The target is the HTH cro/C1-type domain-containing protein.

Target sequence: MGQGTLLFRASLGAVLRAERMRQSMTLRDLSARARVSLGYISEIERGQKEASSELLAALCEALDLPLSSVLRDVSDHVETQELALLPVPGLVERDLRAGDGDVVASAA

Starting nanobody, numbered sequentially along the chain: QVQLVESGGGLVQPGGSLRLSCAASGFTDDNYLIAWFRQAPGKEREGVSWLSGNGLFTTYVDSVKDRFTISRHNANNTVYLQMNMLKPEDTAIYYCAARERRQGTLRYSGFKYWGQGTQVTVSS

Here is the predicted structure of the unmutated complex.
């Protein structure tokens, strides 16, 4: 299992960078709006620094995004990374099958 | 009734290209993660590429990075796998698969919808 904190950092950085670029903002533009140093934002985007909750809120506000939207995107990014690290589907699941076909649509 | 139907497989020379299609229907929520898997003769099935449900994030197994591209065309709810610079070792049956958000565990991926597979053969 990989480390969840490293995956979260990388994914948050990727999501923030993707959104900044979607809005055609430079690091300088975001730095000015969020009132956060350009270098610090750059390090966060590359997954090299953790964003405090206060910093994350400031970045979301500067990007005009609800925190919930950013967190959903982070979740989606994390999901692709986690799935790529898992064993091939069917090997373990086939050997451990409990009930036919794993009808796991239910949350219970 | 969720259905995934692959097409686009075939015979191609090394260095060639193919584009696989995965037509999806029956989803009530459009936030399914779509992935491509492949299984070569005598080998275990392996993951190839993953596209997040929101369509924004992709990842690839290292052996296909920079050669394969996964994408989604919303107008026809179809996911594509563009395969370039094909090699004999890419020969396999290719499957598209889908999982819902919140499926799976730390030990298994939870892909519950699978297509029938489409054969790709790269002749040396």
């Amino acid at each position: 299992m990989g480390q969840g904190t490293l995956l979260f950092r990388a994914s948050l950085g990727a999501v923030l960078r993707a959104e900044r670029m979607r809005q055609s903002m430079t690091l300088r533009d975001l730095s000015a709006r969020a009132r956060v140093s350009l270098g610090y934002i750059s390090e966060i985007e590359r997954g090299q620094k953790e964003a405090s909750s206060e910093l994350l809120a400031a970045l979301c506000e500067a990007l005009d995004l609800p925190l919930s939207s950013v967190l959903r995107d982070v979740s989606d990014h994390v999901e692709t990374q986690e799935l790529a690290l898992l064993p091939v589907p069917g090997l373990v699941e086939r050997d451990l099958r409990a009930g036919d076909g794993d009808v796991v649509a239910s949350a219970a | 009734q969720v259905q995934l139907v692959e097409s686009g497989g075939g015979l191609v020379q090394p260095g060639g290209s193919l584009r696989l299609s995965c037509a999806a229907s029956g989803f009530t929520d459009d936030n399914y993660l779509i992935a491509w898997f492949r299984q070569a003769p005598g080998k275990e099935r392996e993951g190839v590429s993953w596209l997040s449900g929101n369509g924004l994030f992709t990842t690839y197994v290292d052996s296909v990075k920079d050669r394969f591209t996964i994408s989604r065309h919303n107008a026809n709810n179809t996911v594509y796998l563009q395969m370039n610079m094909l090699k004999p070792e890419d020969t396999a049956i290719y499957y598209c698969a889908a999982r819902e958000r919140r499926q799976g565990t730390l030990r298994y991926s939870g892909f519950k919808y699978w297509g029938q597979g489409t054969q790709v053969t790269v002749s040396s």

All structures and binding effects here are computed from modelled complexes, not measured.

The first candidate carries L56->K, and its predicted effect on binding is stabilizing. In the binder's CDR2 loop, leucine only grazes target D73, whereas lysine forms a salt bridge with it. A long, positively charged side chain suits a neighbouring carboxylate, which probably explains the gain. This candidate becomes the parent, the design on which further mutations are made.

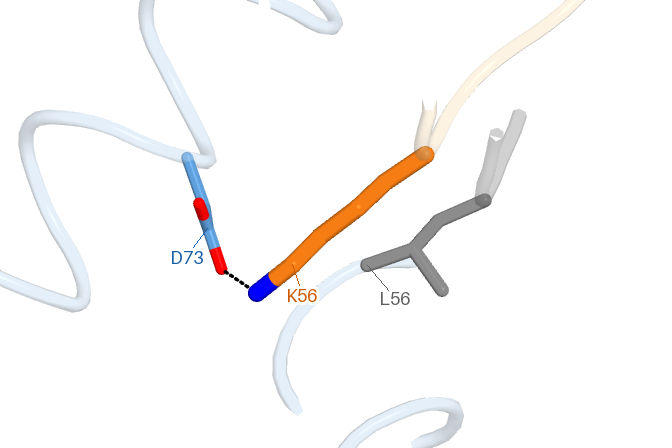
L56->K beside target D73, with the old side chain gray, the new one orange and target residues blue. Here and below, any dashes link polar atoms that lie close in one sampled model; the text counts only contacts that most of the models share.

Bearing F57->A/Y108->M, the binder is predicted to hold the target about as strongly as the parent, which stays in place. In CDR2, F57 lies against target V15, D73, D76 and H77, while alanine reaches only H77. In CDR3, Y108 skims target L86 and E93, while methionine settles against L86 and V88. The binder shifts, gaining contacts with target T80 and E82 but losing the hydrogen bonds of its own N54. Gains may offset losses, though the two mutations cannot be judged separately.

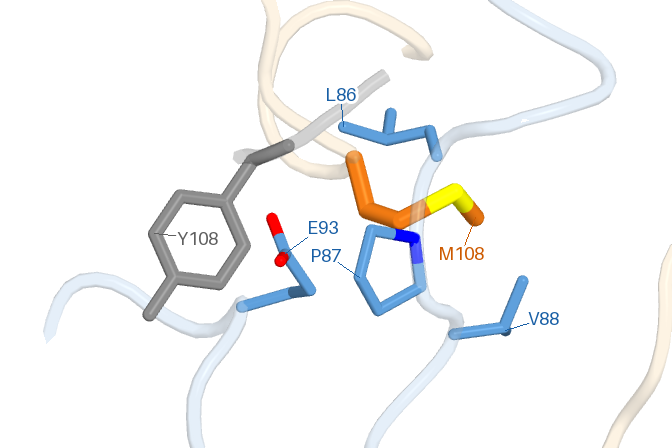
Y108->M with target L86, P87, V88 and E93, the parent laid onto the candidate's pose.

With F57->K, the binder is expected to bind far less avidly. The parent's ring touches target V15, D73, D76 and H77, but the lysine candidate cannot be placed reliably, so its contacts are unknown. Nearby aspartates do not guarantee a home for a positive charge: this partly nonpolar patch may be a costly place for one.

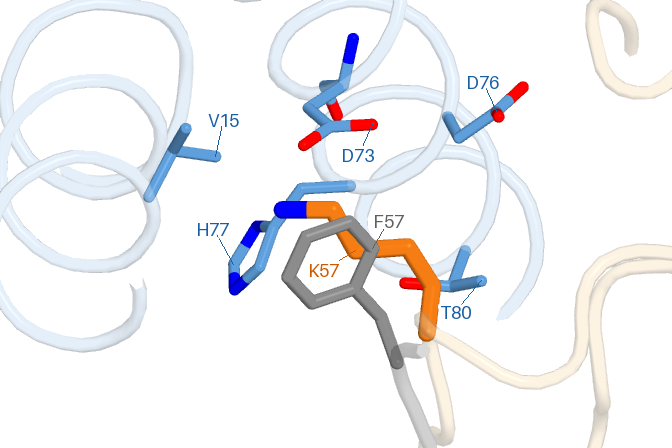
F57->K laid onto the parent's pose, with target V15, D73, D76, H77 and T80.

The L33->I/K56->G candidate is built from the same parent and is modelled as the weaker binder. In CDR1, isoleucine keeps leucine's contacts with target E79 and L83. Glycine at 56 gives up the salt bridge to target D73, and in the shifted pose binder S52 and F57 leave target D76. Losing the useful lysine is the likelier cause, although isoleucine is not tested alone.

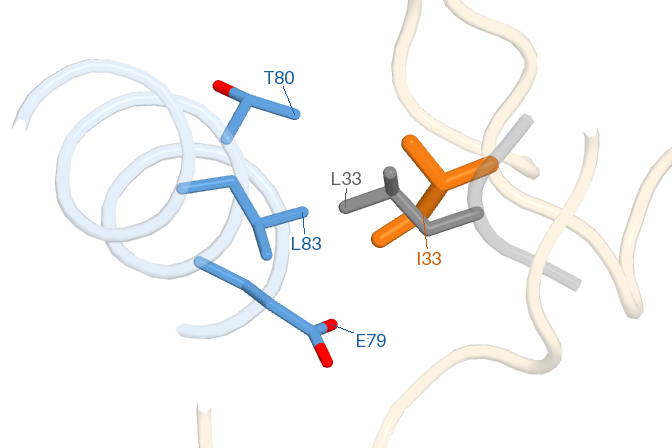
L33->I with target E79, T80 and L83.

Predicted affinity for the T59->S/Q103->F candidate goes down. Serine in CDR2 retains threonine's contact with target T80 and adds a hydrogen bond to its backbone, while neither residue at CDR3 position 103 engages the target steadily. As the binder moves, its R99 loses close packing with target E79 and its S109 loses a backbone hydrogen bond to target E93. A new hydrogen bond need not mean a net gain, and either mutation could be responsible.

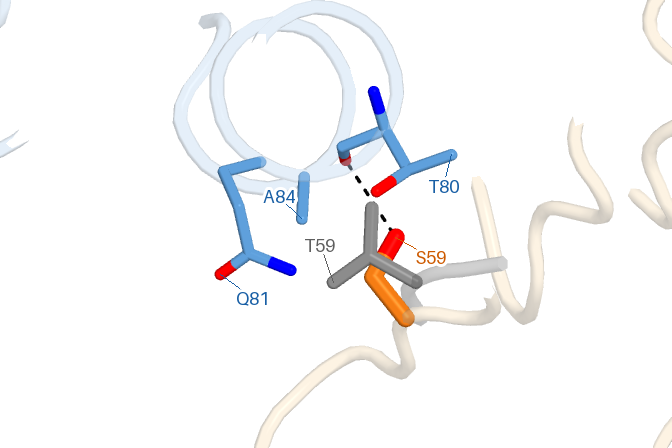
T59->S with target T80, Q81 and A84.

For F111->K, the computed verdict is strongly destabilizing for binding. F111 in CDR3 rests on target L83, a pairing of two hydrophobic side chains, and lysine finds no lasting partner. The interface rearranges: binder R99 loses its salt bridge to target E79, binder R101 picks one up, and binder Y108 moves against L83. These replacements apparently cannot make up for exchanging a nonpolar ring for a charge.

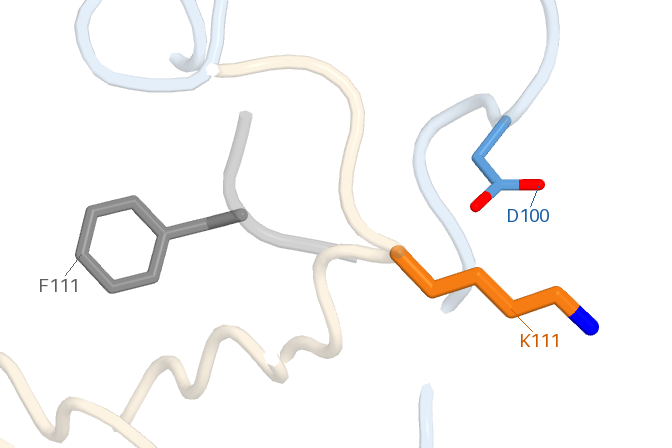
F111->K with target D100, the parent laid onto the candidate's pose.

Carrying N54->Y/Q103->R, the binder is predicted to bind much less strongly. N54 in CDR2 hydrogen-bonds to target D73 and D76, while the bulkier tyrosine leans on target R72 instead, and the pose changes. Binder position 103 again makes no stable contact. A poor fit of the large ring beside the aspartates is a reasonable inference, but the arginine may contribute.

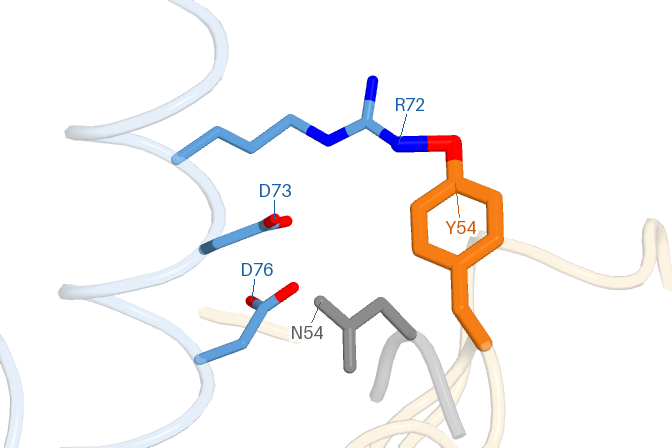
N54->Y with target R72, D73 and D76.

With S52->Q/Y108->F, the expectation is far less avid binding. S52 in CDR2 sits against target D76. Glutamine keeps that contact and adds hydrogen bonds to the D76 backbone and to target E79 and T80. However, the binder moves, its N54 loses contacts with both aspartates, and its L33 parts from E79. At 108, tyrosine's faint contacts with target L86 and E93 dwindle to L86 alone. Glutamine may crowd its neighbours, though the contacts do not clearly account for so large a drop.

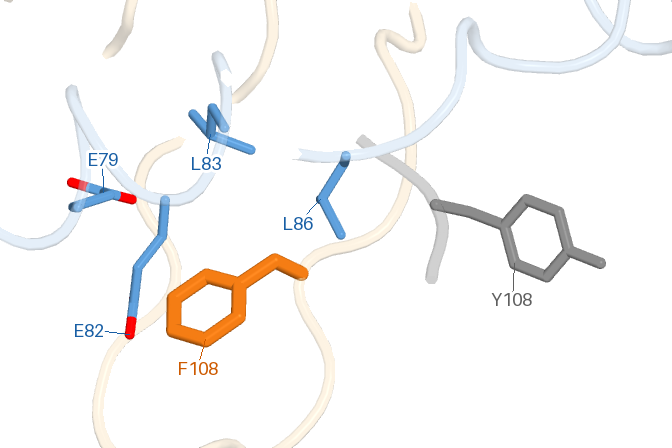
Y108->F with target E79, E82, L83 and L86, the parent laid onto the candidate's pose.

Built from the parent, the L51->I candidate is modelled as neither appreciably stronger nor weaker, and is not kept. Both side chains at this CDR2 position only brush target T80. In the altered pose, binder L33 gains T80, while binder S52 leaves target D76 and binder N54 loses its hydrogen bonds to target D73 and D76. Those bonds can evidently disappear at little cost, a reason not to explain any outcome by them alone.

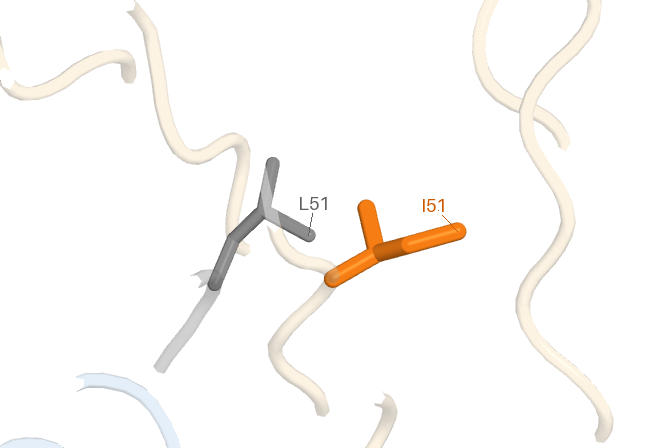
L51->I, with no target residue near enough to draw.

Predicted affinity falls for S52->G. Serine's contact with target D76 disappears, and glycine hardly reaches target T80. The binder also shifts, loosening its R99 from target E79 and its S109 from target E93. Removing the side chain may leave a gap and make CDR2 more flexible, so the small serine looks a better fit than either replacement tried.

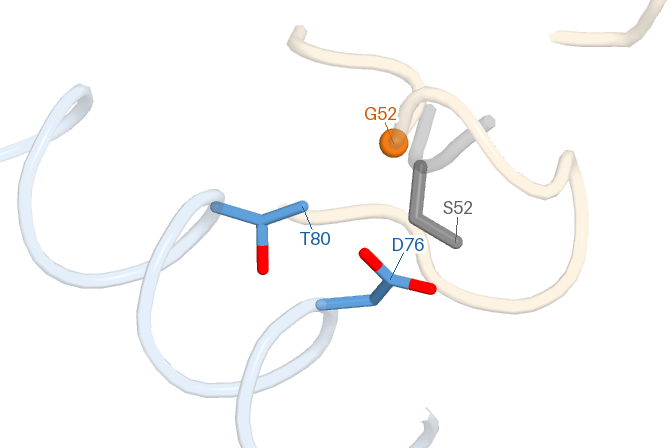
S52->G with target D76 and T80.

The mutation F57->R is computed to be strongly destabilizing for binding. As with lysine, no dependable pose emerges to show what replaces the ring's contacts with target V15, D73, D76 and H77. Alanine is tolerated here, at least alongside Y108->M, so the trouble probably lies more in introducing a long, charged side chain than in losing the ring.

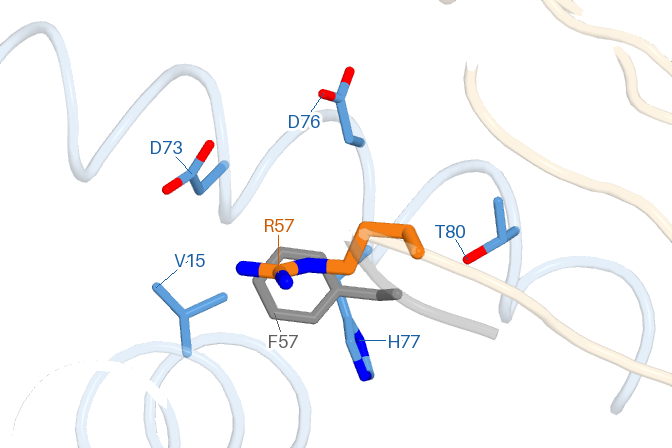
F57->R with target V15, D73, D76, H77 and T80.

Bearing N54->D/R99->I, the binder is predicted to bind less strongly. Aspartate replaces a neutral hydrogen-bond donor with a negative charge close to target D73 and D76. In CDR3, isoleucine preserves arginine's contact with target L83 but cannot form its salt bridge to target E79, which binder R101 takes up in a shifted pose. Both mutations plausibly suit this acidic surface poorly, and their shares of the loss are unknown.

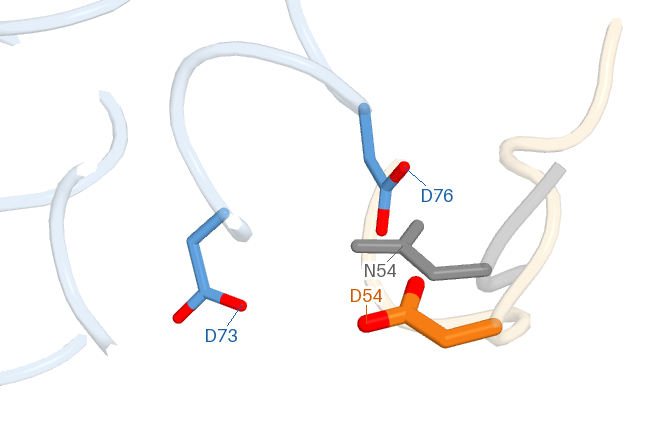
N54->D with target D73 and D76.

With D29->I/R102->G, the binder is expected to bind more avidly. Position 29 in CDR1 has no steady target contact before or after. R102 in CDR3 has none either, but glycine there makes a backbone hydrogen bond to target E79, perhaps because it allows the loop a new shape. The binder resettles: its L33 reaches target T80, its T59 trades packing for a hydrogen bond with T80, and its N54 adds a backbone hydrogen bond to target D76. Neither mutation can take the credit alone, and both join K56 in the new parent.

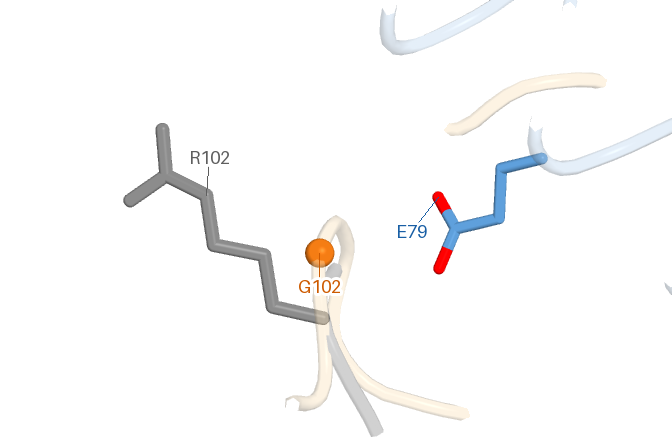
R102->G with target E79.

The L33->V candidate, made from this new parent, is modelled as about its equal in binding and is not adopted. The shorter valine still meets target E79 and L83 but no longer T80, while binder framework residue E44 picks up target G90. Position 33 seems to accept a somewhat smaller aliphatic side chain.

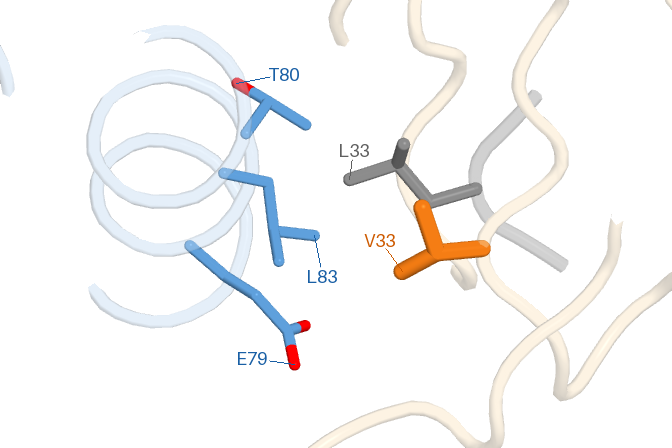
L33->V with target E79, T80 and L83.

Predicted affinity for E100->L stays about the same, and the parent is retained. Glutamate and leucine at this CDR3 position both make only glancing contact with target E79. Removing a negative charge near an acidic target brings no clear benefit here, presumably because the side chain is so little involved.

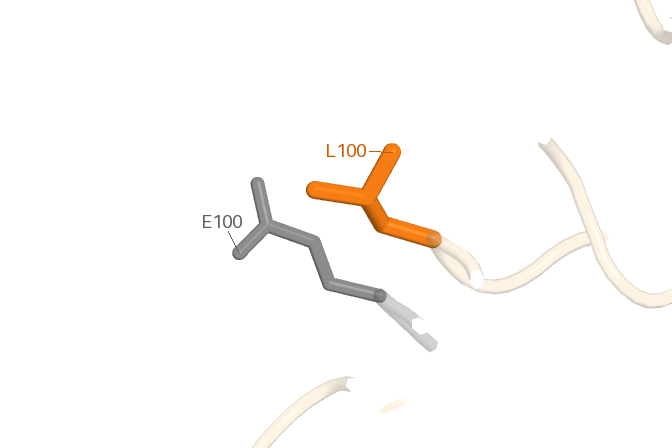
E100->L, with no target residue near enough to draw.

For G104->R/T105->E, the computed verdict is roughly neutral for binding, so the parent stands. Neither CDR3 position holds a target contact, with the old residues or the new. The pose adjusts, and binder Y108 replaces binder L106 against target L83. This stretch probably faces solvent, where charges are easily accommodated.

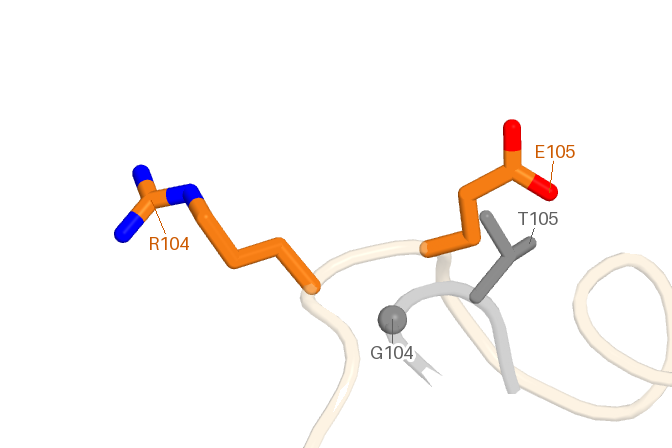
G104->R and T105->E, with no target residue near enough to draw.

Carrying L106->F/S109->K, the binder is predicted to bind less strongly. In CDR3, L106 nestles against target E82 and L83, whereas phenylalanine scarcely meets E82. Lysine reaches target L86, where serine had no steady partner. In the changed pose, binder F37 replaces binder Y108 at target P89, and binder N54 loses its backbone hydrogen bond to target D76. The ring may fit poorly where leucine sat, but an effect of the lysine cannot be excluded.

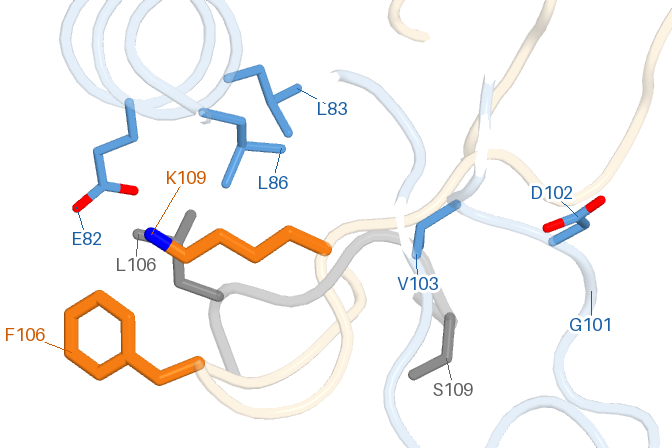
L106->F and S109->K with target E82, L83, L86, G101, D102 and V103.

The best design overall is the last parent, carrying D29->I/L56->K/R102->G. Its predicted binding is far better than that of the starting nanobody, and its interface is modelled with moderate confidence.

Final sequence: QVQLVESGGGLVQPGGSLRLSCAASGFTIDNYLIAWFRQAPGKEREGVSWLSGNGKFTTYVDSVKDRFTISRHNANNTVYLQMNMLKPEDTAIYYCAARERGQGTLRYSGFKYWGQGTQVTVSS

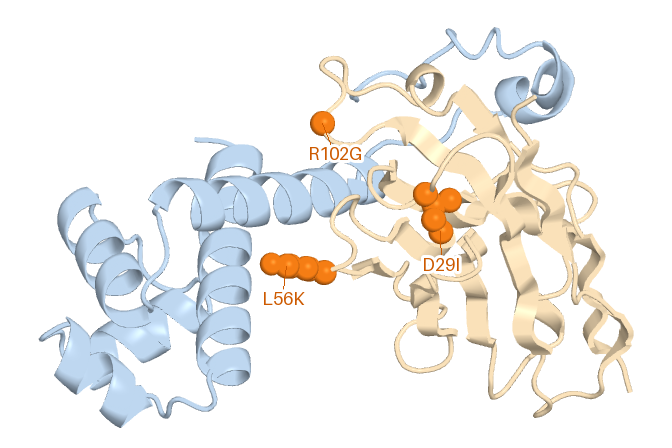
The final complex, with the target pale blue, the binder pale orange and side chains that differ from the start as orange spheres.

The predictions favor a binder that meets the acidic face of the target's helix with well-placed positive charges and hydrogen-bond donors. Binder K56, R101 and R99 pair with target D73, D76 and E79 respectively, and K56 is the one gain traced to a single mutation. Compact, neutral polar residues suit binder positions 52, 54 and 59, the last bonding to target T80 and Q81. Glycine at 102, favored together with isoleucine at 29, adds a backbone bond to target E79.

They also favor nonpolar cover for target L83, supplied by binder L33, W50, L106 and F111, with valine an acceptable alternative at 33. Binder F57 covers the patch around target V15 and H77, and binder Y108 extends onto the target's loop at L86, V88 and P89. The roles of binder W50 and R101 rest on modelled contacts alone, since neither is mutated.

The clearest things to avoid, by these predictions, are a positive charge at binder position 57 or 111 and glycine at 52. Paired mutations also cast doubt on larger side chains at 52, 54 and 106, and on an acid facing the target's aspartates. The changes tried at binder positions 51, 100, 104 and 105, which have little or no target contact, offer no clear predicted gain.